# Side-chain substitutions in a minibinder against a *Nocardioides* YbjN domain-containing protein

A binder at this site must cover exposed aromatic side chains while accommodating the charged groups among them, since burying a charge without a partner can offset the benefit of hydrophobic packing. The target is a YbjN domain-containing protein from unclassified *Nocardioides*, possibly represented here by one domain, and the binder is a 68-residue minibinder. All structures and binding outcomes are computational predictions, and none has been measured.

Target sequence: MEPADVVRTHLVDNDIEFEESTPGTFTFSLPGEKKLQTPVRLDVGPHALGVHAFVCRRPDEEFERVYRWLLERNLKMYGVGFALDHHGDIYLDARLPLSSATPEDLDRLLGSVLTYADESFNTILELGFESSIRKEWQWRIDRGESTANLEAFRGWLEPAETDSGA

Starting binder: MYEEVTKRVKKWLKENGFKEKALENLGEDNLIQFFDTPEPNETDEQIEKRIEKTVKKLEEYFIRFYKQ

Computed backbone of the complex, before any changes:
């Protein structure tokens, strides 16, 4: 079976809704607990299977802390790693042999992407976006605008218990 | 502002050959990262500028993720 057929069959078998905009390029999203959606692109090229998952936009501040943290996380990761694009956006990336296009390897790959993205998301935002998100939250409250899309950040947008009790 | 950004991005996606699902795949928690930091007491003109900048950043994301 051709590698792209294996990928397509795997996504269908796992009930993952996807778009194949050009032959061999698959885009979809993986739902998480902390990072509610992780956009993923799989590219079946002539020589390699490419994986590209969006984790987070370029941080608003504290770039060195965020990027150092990502590099340290990479030491404990398998199959994919954190990477930056030319704009500083953070993604999980890999280029793998076409022989990795098997149901078992694809399952492991996507599971790793989801796990690493979901586990890192809140830390990345806390280190690199905290002040920006707090200001946007407050601005929306002050103007009576919806905060529905900020619910994922509610846990760390509220005052920490250690403040008064410490 | 969130609603207006979403409205403009959905229109742009349709006009440029992307599926509306692309915005759903990005997700609401990722969307906030594209907003510029607001100023206190923004005028309507400042809000419009921030909306335009946010929409532009999202357009660039979709092009980079889906087209390259």
């Amino acid at each position: 079976m051709e590698p792209a057929d294996v990928v397509r069959t795997h996504l269908v078998d796992n009930d993952i809704e996807f778009e194949e905009s050009t032959p061999g390029t698959f885009t979809f999203s993986l739902p998480g607990e902390k990072k509610l959606q992780t956009p993923v692109r799989l590219d079946v090229g002539p020589h390699a299977l490419g994986v590209h998952a969006f984790v987070c936009r370029r941080p608003d501040e504290e770039f060195e802390r965020v990027y150092r943290w990502l590099l340290e996380r990479n030491l404990k990761m398998y199959g994919v790693g954190f990477a930056l694009d030319h704009h500083g956006d953070i993604y999980l990336d890999a280029r793998l042999p076409l022989s990795s296009a098997t149901p078992e390897d694809l399952d492991r790959l996507l599971g790793s992407v989801l796990t690493y993205a979901d586990e890192s998301f809140n830390t990345i935002l806390e280190l690199g976006f905290e002040s920006s998100i707090r200001k946007e939250w407050q601005w929306r409250i002050d103007r009576g605008e919806s905060t529905a899309n900020l619910e994922a950040f509610r846990g760390w947008l509220e005052p920490a218990e250690t403040d008064s009790g410490a | 502002m969130y609603e207006e950004v979403t409205k403009r991005v959905k229109k742009w996606l349709k006009e440029n050959g992307f599926k509306e699902k692309a915005l759903e795949n990005l997700g609401e928690d990722n969307l906030i990262q594209f907003f510029d930091t607001p100023e206190p007491n923004e005028t309507d003109e400042q809000i419009e500028k921030r909306i335009e900048k946010t929409v532009k950043k999202l357009e660039e994301y979709f092009i980079r993720f889906y087209k390259q």

The binder's third and fourth helices lie against a target β-sheet bearing Phe54 and neighbouring helices bearing Phe121, Phe129, Glu136 and Trp139. Each trial alters the baseline, meaning the best design so far, and is ranked against it. Substitutions are always in the binder.

## Trial 1: p.Ile47Leu

The p.Ile47Leu variant ranks level with the baseline and is not kept. Both isomers pack from helix 4 against target Trp139. This contact appears to accept an aliphatic side chain with either branching pattern.

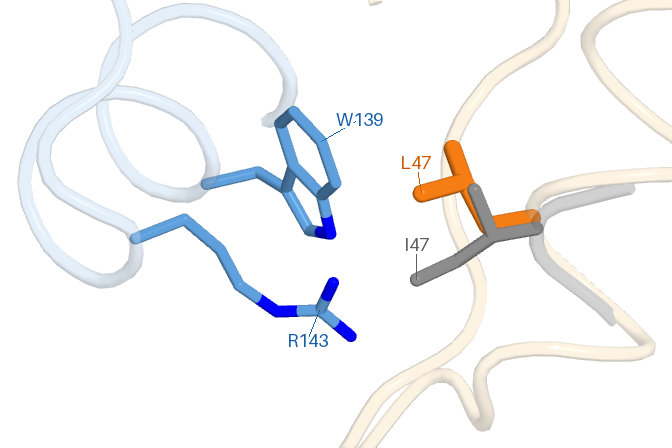
Close-up of p.Ile47Leu, with the old side chain gray, the new one orange, and target Trp139 and Arg143 blue. These views use one predicted model apiece and draw its polar contacts as dashes; the text goes by what most predictions agree on, which may be fewer bonds.

## Trial 2: p.Lys21His

With p.Lys21His, the rank is essentially unchanged, and lysine stays. In helix 2, it forms a salt bridge with target Glu17, whereas the shorter, mostly neutral histidine finds no stable partner. The ion pair probably contributes little, as is common where water competes for both charges.

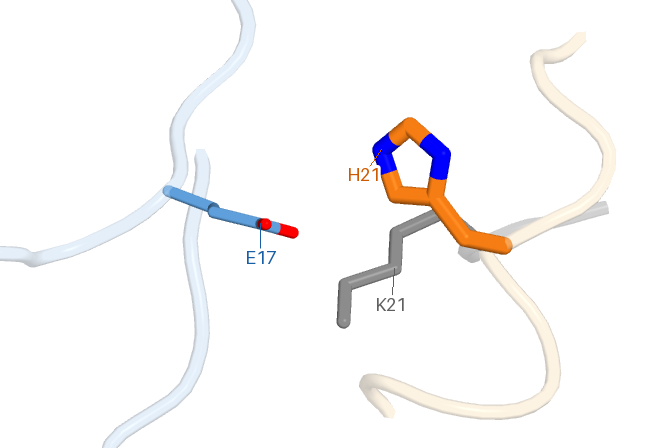
Position 21 in p.Lys21His, shown with target Glu17.

## Trial 3: p.Tyr61Gln

The p.Tyr61Gln substitution ranks lower and is discarded. The helix 4 tyrosine packs against target Phe54. Glutamine keeps that contact and adds a hydrogen bond to target Tyr91, but its flexible, polar side chain probably covers the phenyl ring less well than another ring does.

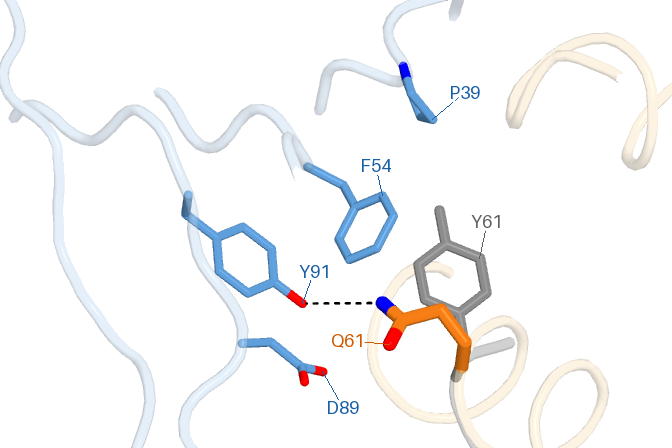
The p.Tyr61Gln site with target Pro39, Phe54, Asp89 and Tyr91.

## Trial 4: p.Gln33Ser

The design carrying p.Gln33Ser ranks higher and becomes the baseline. In helix 3, glutamine contacts target Cys56, Leu125 and Phe129 and hydrogen-bonds with target Arg57. Serine contacts just Arg57 and Phe129. Nearby, binder Asn30 exchanges hydrogen bonds to target Lys35 and Gln37 for one to the Val55 backbone, and meets target Phe121. A smaller residue may let the helix settle better, or avoid placing an amide against hydrophobic groups.

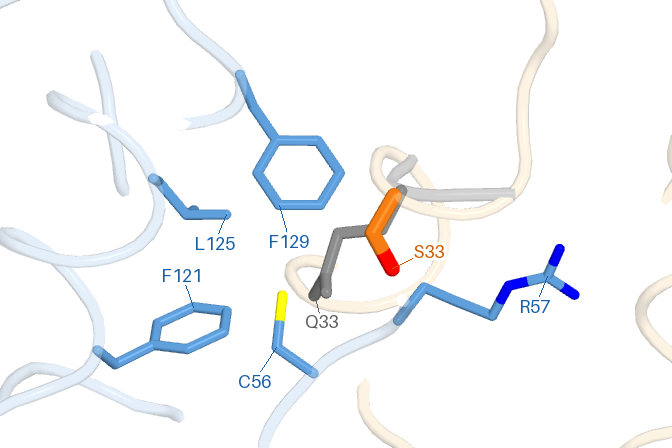
Close-up of p.Gln33Ser among target Cys56, Arg57, Phe121, Leu125 and Phe129.

## Trial 5: p.Tyr2Glu and p.Ser33Asp

Together, p.Tyr2Glu and p.Ser33Asp rank lower, and neither is kept. In helix 1, Glu2 trades the tyrosine's packing on target Asn149 for a salt bridge to target Arg140, but approaches the like-charged target Glu136. Asp33 hydrogen-bonds to target Arg57 through its backbone and loses the Phe129 contact. Repulsion at one site or a carboxylate near hydrophobic groups at the other could be responsible; the trial cannot separate them.

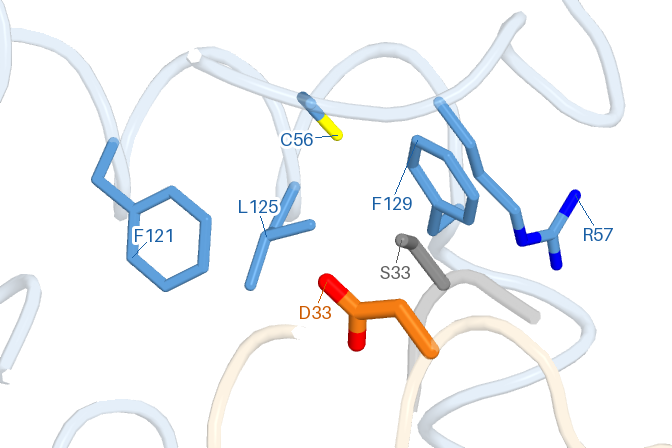
The p.Ser33Asp site with target Cys56, Arg57, Phe121, Leu125 and Phe129.

## Trial 6: p.Phe65Val

Introducing p.Phe65Val lowers the rank, so phenylalanine stays. Near the end of helix 4, its ring lies against target Pro39, Val40, Arg41, Phe54 and Tyr91. Valine retains only the backbone hydrogen bond to Arg41 and is apparently too short to cover this patch of sheet.

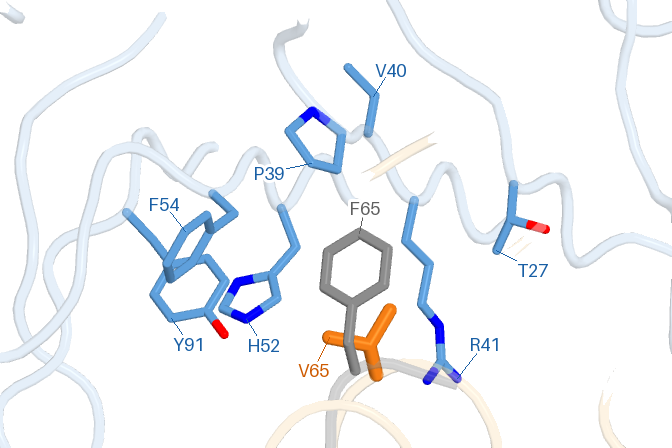
Close-up of p.Phe65Val facing target Pro39, Val40, Arg41, Phe54 and Tyr91.

## Trial 7: p.Asp29Asn and p.Asp36Pro

The combination of p.Asp29Asn and p.Asp36Pro ranks alongside the baseline and is not adopted. In helix 3, Asn29 preserves the aspartate's hydrogen bond to the target Leu36 backbone and its packing on Leu36 and Phe121, adding a bond to the target Lys34 backbone. Binder loop position 36 only grazes target Glu136 with either residue. Unless the effects cancel, neither charge seems necessary.

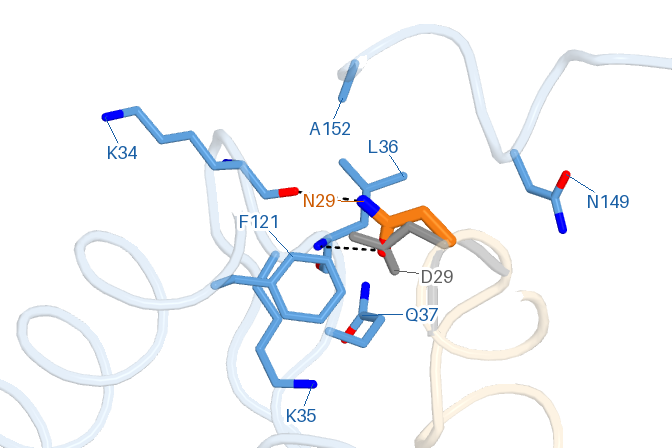
The p.Asp29Asn site with target Lys34, Lys35, Leu36 and Phe121.

## Trial 8: p.Pro38Val and p.Phe65Leu

Pairing p.Pro38Val with p.Phe65Leu gives a lower rank, and both are dropped. In the loop after helix 3, Val38 keeps the proline's contacts with target Lys135 and Trp139 but loses Glu136. Leu65 reaches target Pro39 and Arg41 but not Val40, Phe54 or Tyr91. Incomplete coverage of the sheet would agree with trial 6, although losing the rigid proline may also matter.

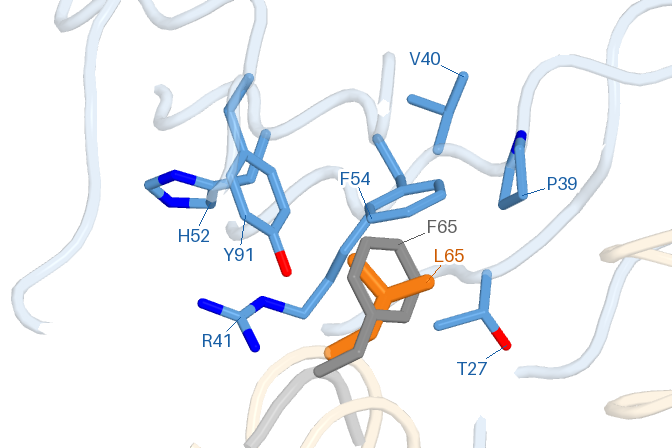
Close-up of p.Phe65Leu with target Pro39, Val40, Arg41, Phe54 and Tyr91.

## Trial 9: p.Phe34Ile

The p.Phe34Ile variant ranks far lower and is discarded. From helix 3, phenylalanine packs against target Phe54 and Arg57, while isoleucine reaches only the arginine. Binder Met1 and Tyr2 also lose contacts, to target Glu145 and Asn149 respectively, suggesting that the ring helps position the whole binder.

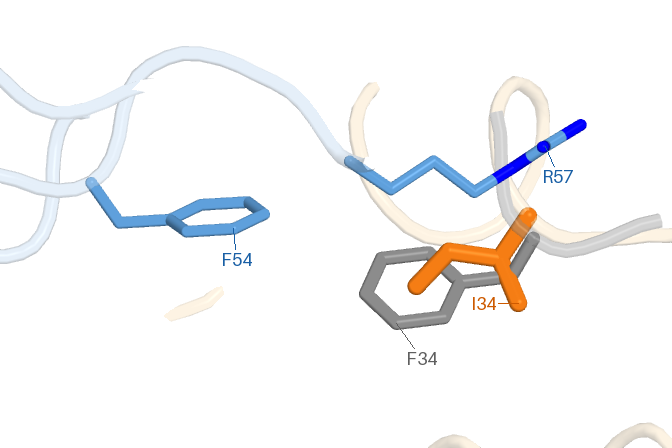
The p.Phe34Ile substitution beside target Phe54 and Arg57.

## Trial 10: p.Tyr2Ile and p.Glu24Tyr

With p.Tyr2Ile and p.Glu24Tyr, the design ranks higher, and both enter the baseline. Ile2 maintains the packing on target Asn149. In helix 2, Glu24 scarcely reaches target Gln37, whereas Tyr24 packs against it and forms a hydrogen bond. Binder Glu28 and Ser33 also gain hydrogen bonds to target Asn149 and Arg57, respectively. The tyrosine's combination of ring and hydroxyl is a plausible explanation, but neither substitution is tested alone.

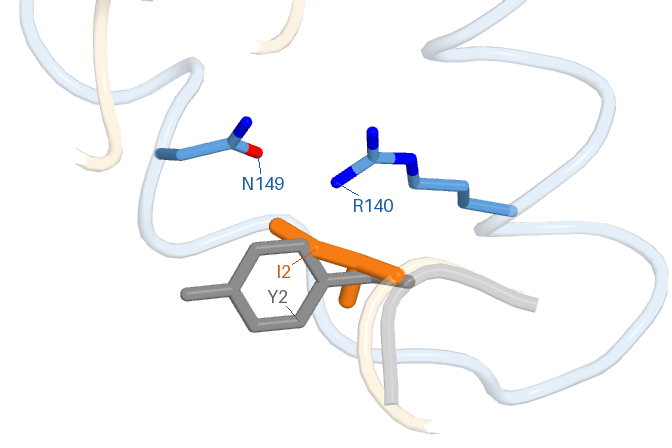
Close-up of p.Tyr2Ile with target Arg140 and Asn149.

## Trial 11: p.Asp29Ala

A lower rank follows p.Asp29Ala, which is not kept. Alanine still touches target Phe121 but loses the packing and backbone hydrogen bond at target Leu36. Since asparagine is tolerated in trial 7, position 29 probably needs a side chain that can hydrogen-bond to this target loop, whether charged or neutral.

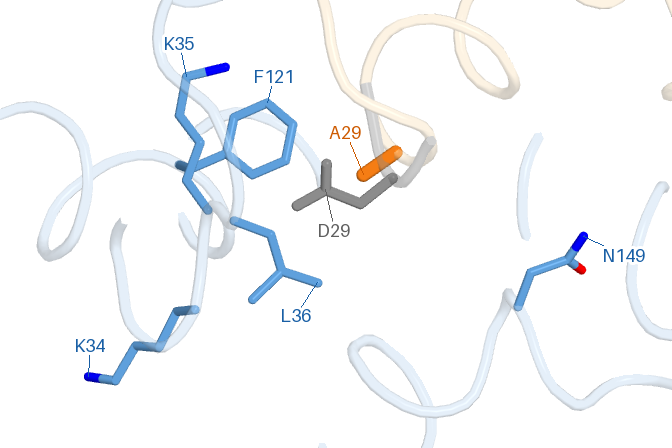
The p.Asp29Ala site with target Lys34, Lys35, Leu36 and Phe121.

## Trial 12: p.Phe34Leu

Substitution p.Phe34Leu ranks much lower, leaving the baseline unchanged. Like isoleucine, leucine contacts target Arg57 but misses Phe54, and contacts at the binder's N-terminus again disappear. The similar outcomes of both isomers suggest that hydrophobicity alone is insufficient here and that the ring's reach and flat face matter.

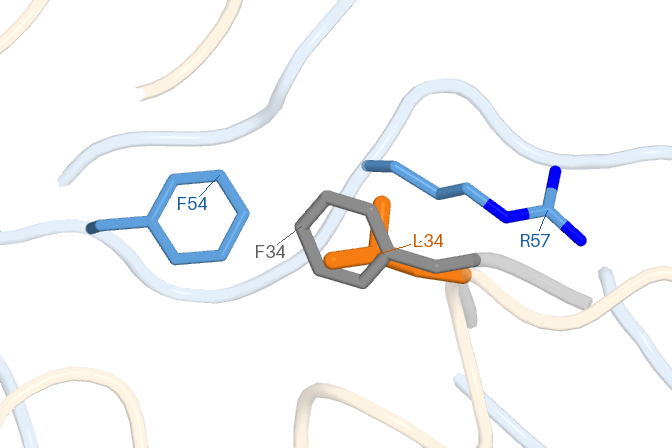
Close-up of p.Phe34Leu beside target Phe54 and Arg57.

## Trial 13: p.Pro38Asn and p.Gln68Met

The variant with p.Pro38Asn and p.Gln68Met ranks lower and is set aside. Asn38 keeps contact with target Lys135 and Trp139 and replaces packing on Glu136 with a hydrogen bond. At the C-terminus, glutamine and methionine both merely brush target Arg41. Losing the proline's loop restraint is therefore the likelier cause, though it is not isolated.

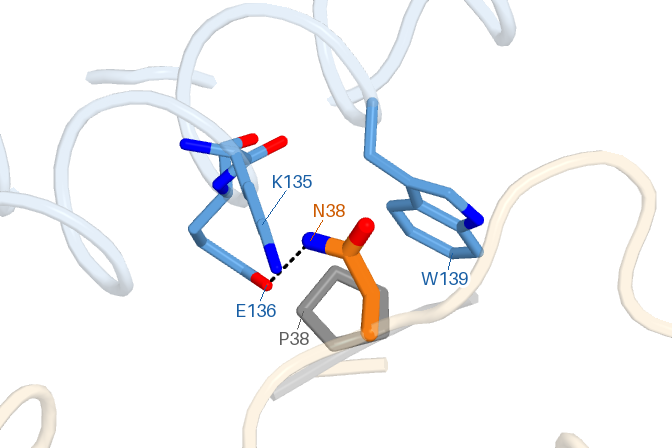
The p.Pro38Asn site with target Lys135, Glu136 and Trp139.

## Trial 14: p.Arg50Ala

The rank falls with p.Arg50Ala, so arginine is retained. Its salt bridge from helix 4 to target Glu136 disappears, and alanine makes no persistent contact. Binder Thr37 gains a hydrogen bond to Glu136, apparently without compensating. Because binder Ile32 and Pro38 pack around this glutamate in the baseline, it may particularly need a countercharge.

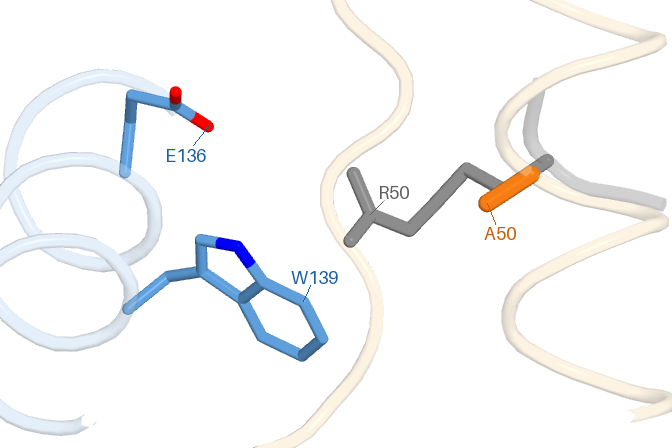
Close-up of p.Arg50Ala with target Glu136 and Trp139.

## Trial 15: p.Arg64Ser

The p.Arg64Ser design ranks about the same as the baseline and is not carried forward. The helix 4 arginine packs on target His87 and pairs with target Asp89, whereas serine makes only glancing contacts. Either these interactions contribute little, or a new salt bridge between binder Glu60 and target Arg57 offsets their loss.

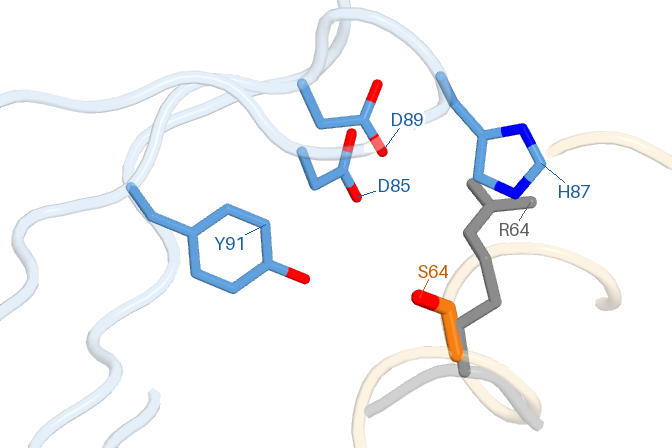
The p.Arg64Ser site with target Asp85, His87, Asp89 and Tyr91.

## Trial 16: p.Tyr24Asp and p.Arg64His

Combined, p.Tyr24Asp and p.Arg64His rank lower, and neither is adopted. Asp24 largely loses the tyrosine's hold on target Gln37. His64 gives up target His87 and Asp89 for packing on Tyr91 and a backbone hydrogen bond to Arg41. Since Arg64 is replaceable in trial 15, position 24 is the more likely cause, although a penalty specific to histidine remains possible.

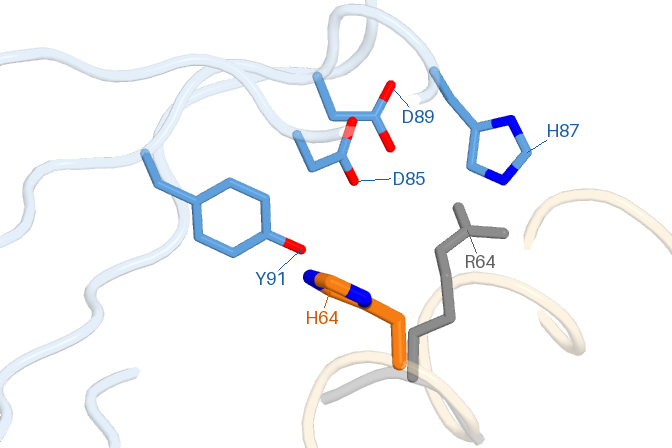
Close-up of p.Arg64His with target Asp85, His87, Asp89 and Tyr91.

## Trial 17: p.Gln68Asp

With p.Gln68Asp, the rank shows no clear change, and glutamine stays. Aspartate turns a marginal contact with target Arg41 into a salt bridge. An ion pair at a chain terminus is probably too mobile and hydrated to add much.

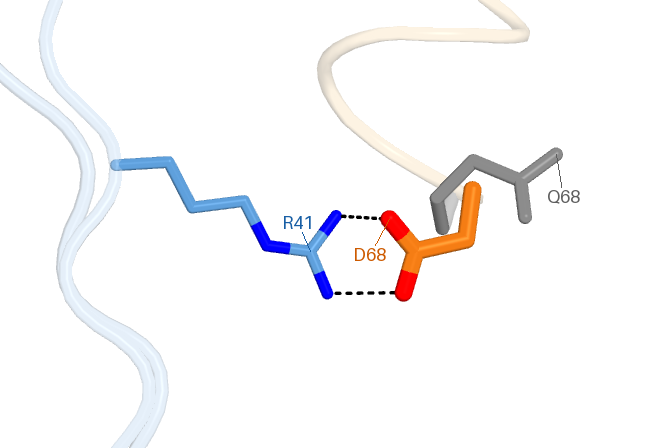
The p.Gln68Asp substitution beside target Arg41.

## What the target favors

The best design is the baseline established in trial 10, carrying p.Tyr2Ile, p.Glu24Tyr and p.Gln33Ser. It ranks far higher than the starting design, and its interface is predicted with confidence.

Final binder: MIEEVTKRVKKWLKENGFKEKALYNLGEDNLISFFDTPEPNETDEQIEKRIEKTVKKLEEYFIRFYKQ

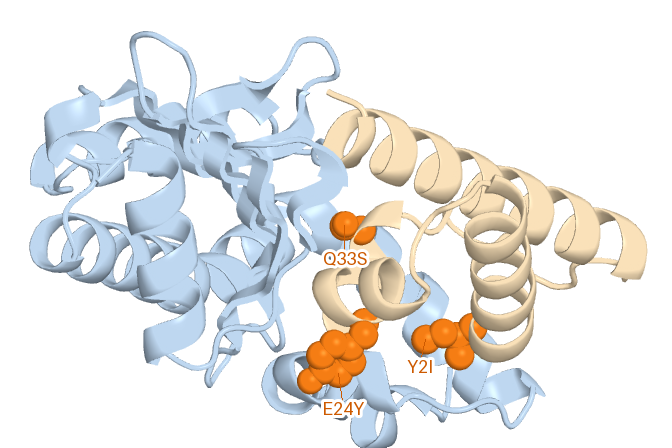
The final complex, with the target pale blue, the binder pale orange, and side chains that differ from the start as orange spheres.

The predictions favor aromatic coverage of the sheet around target Phe54. Binder Phe34 is the most sensitive position tested, supported by Tyr61 and Phe65. Smaller aliphatic residues at 34 and 65, or glutamine at 61, are best avoided.

Around this core, the models favor a small, neutral serine at binder position 33, aspartate or asparagine at 29 to engage the target Leu36 backbone, and arginine at 50 opposite target Glu136. Isoleucine and leucine both suit position 47 against target Trp139. Evidence from paired substitutions more tentatively supports Tyr24 against target Gln37, together with Ile2 and Pro38, and cautions against acidic residues at 2, 24 and 33.

Salt bridges from binder positions 21, 64 and 68 make little net difference to predicted binding. The models give no reason to pursue such pairs, or extra hydrogen bonds, at the expense of aromatic packing.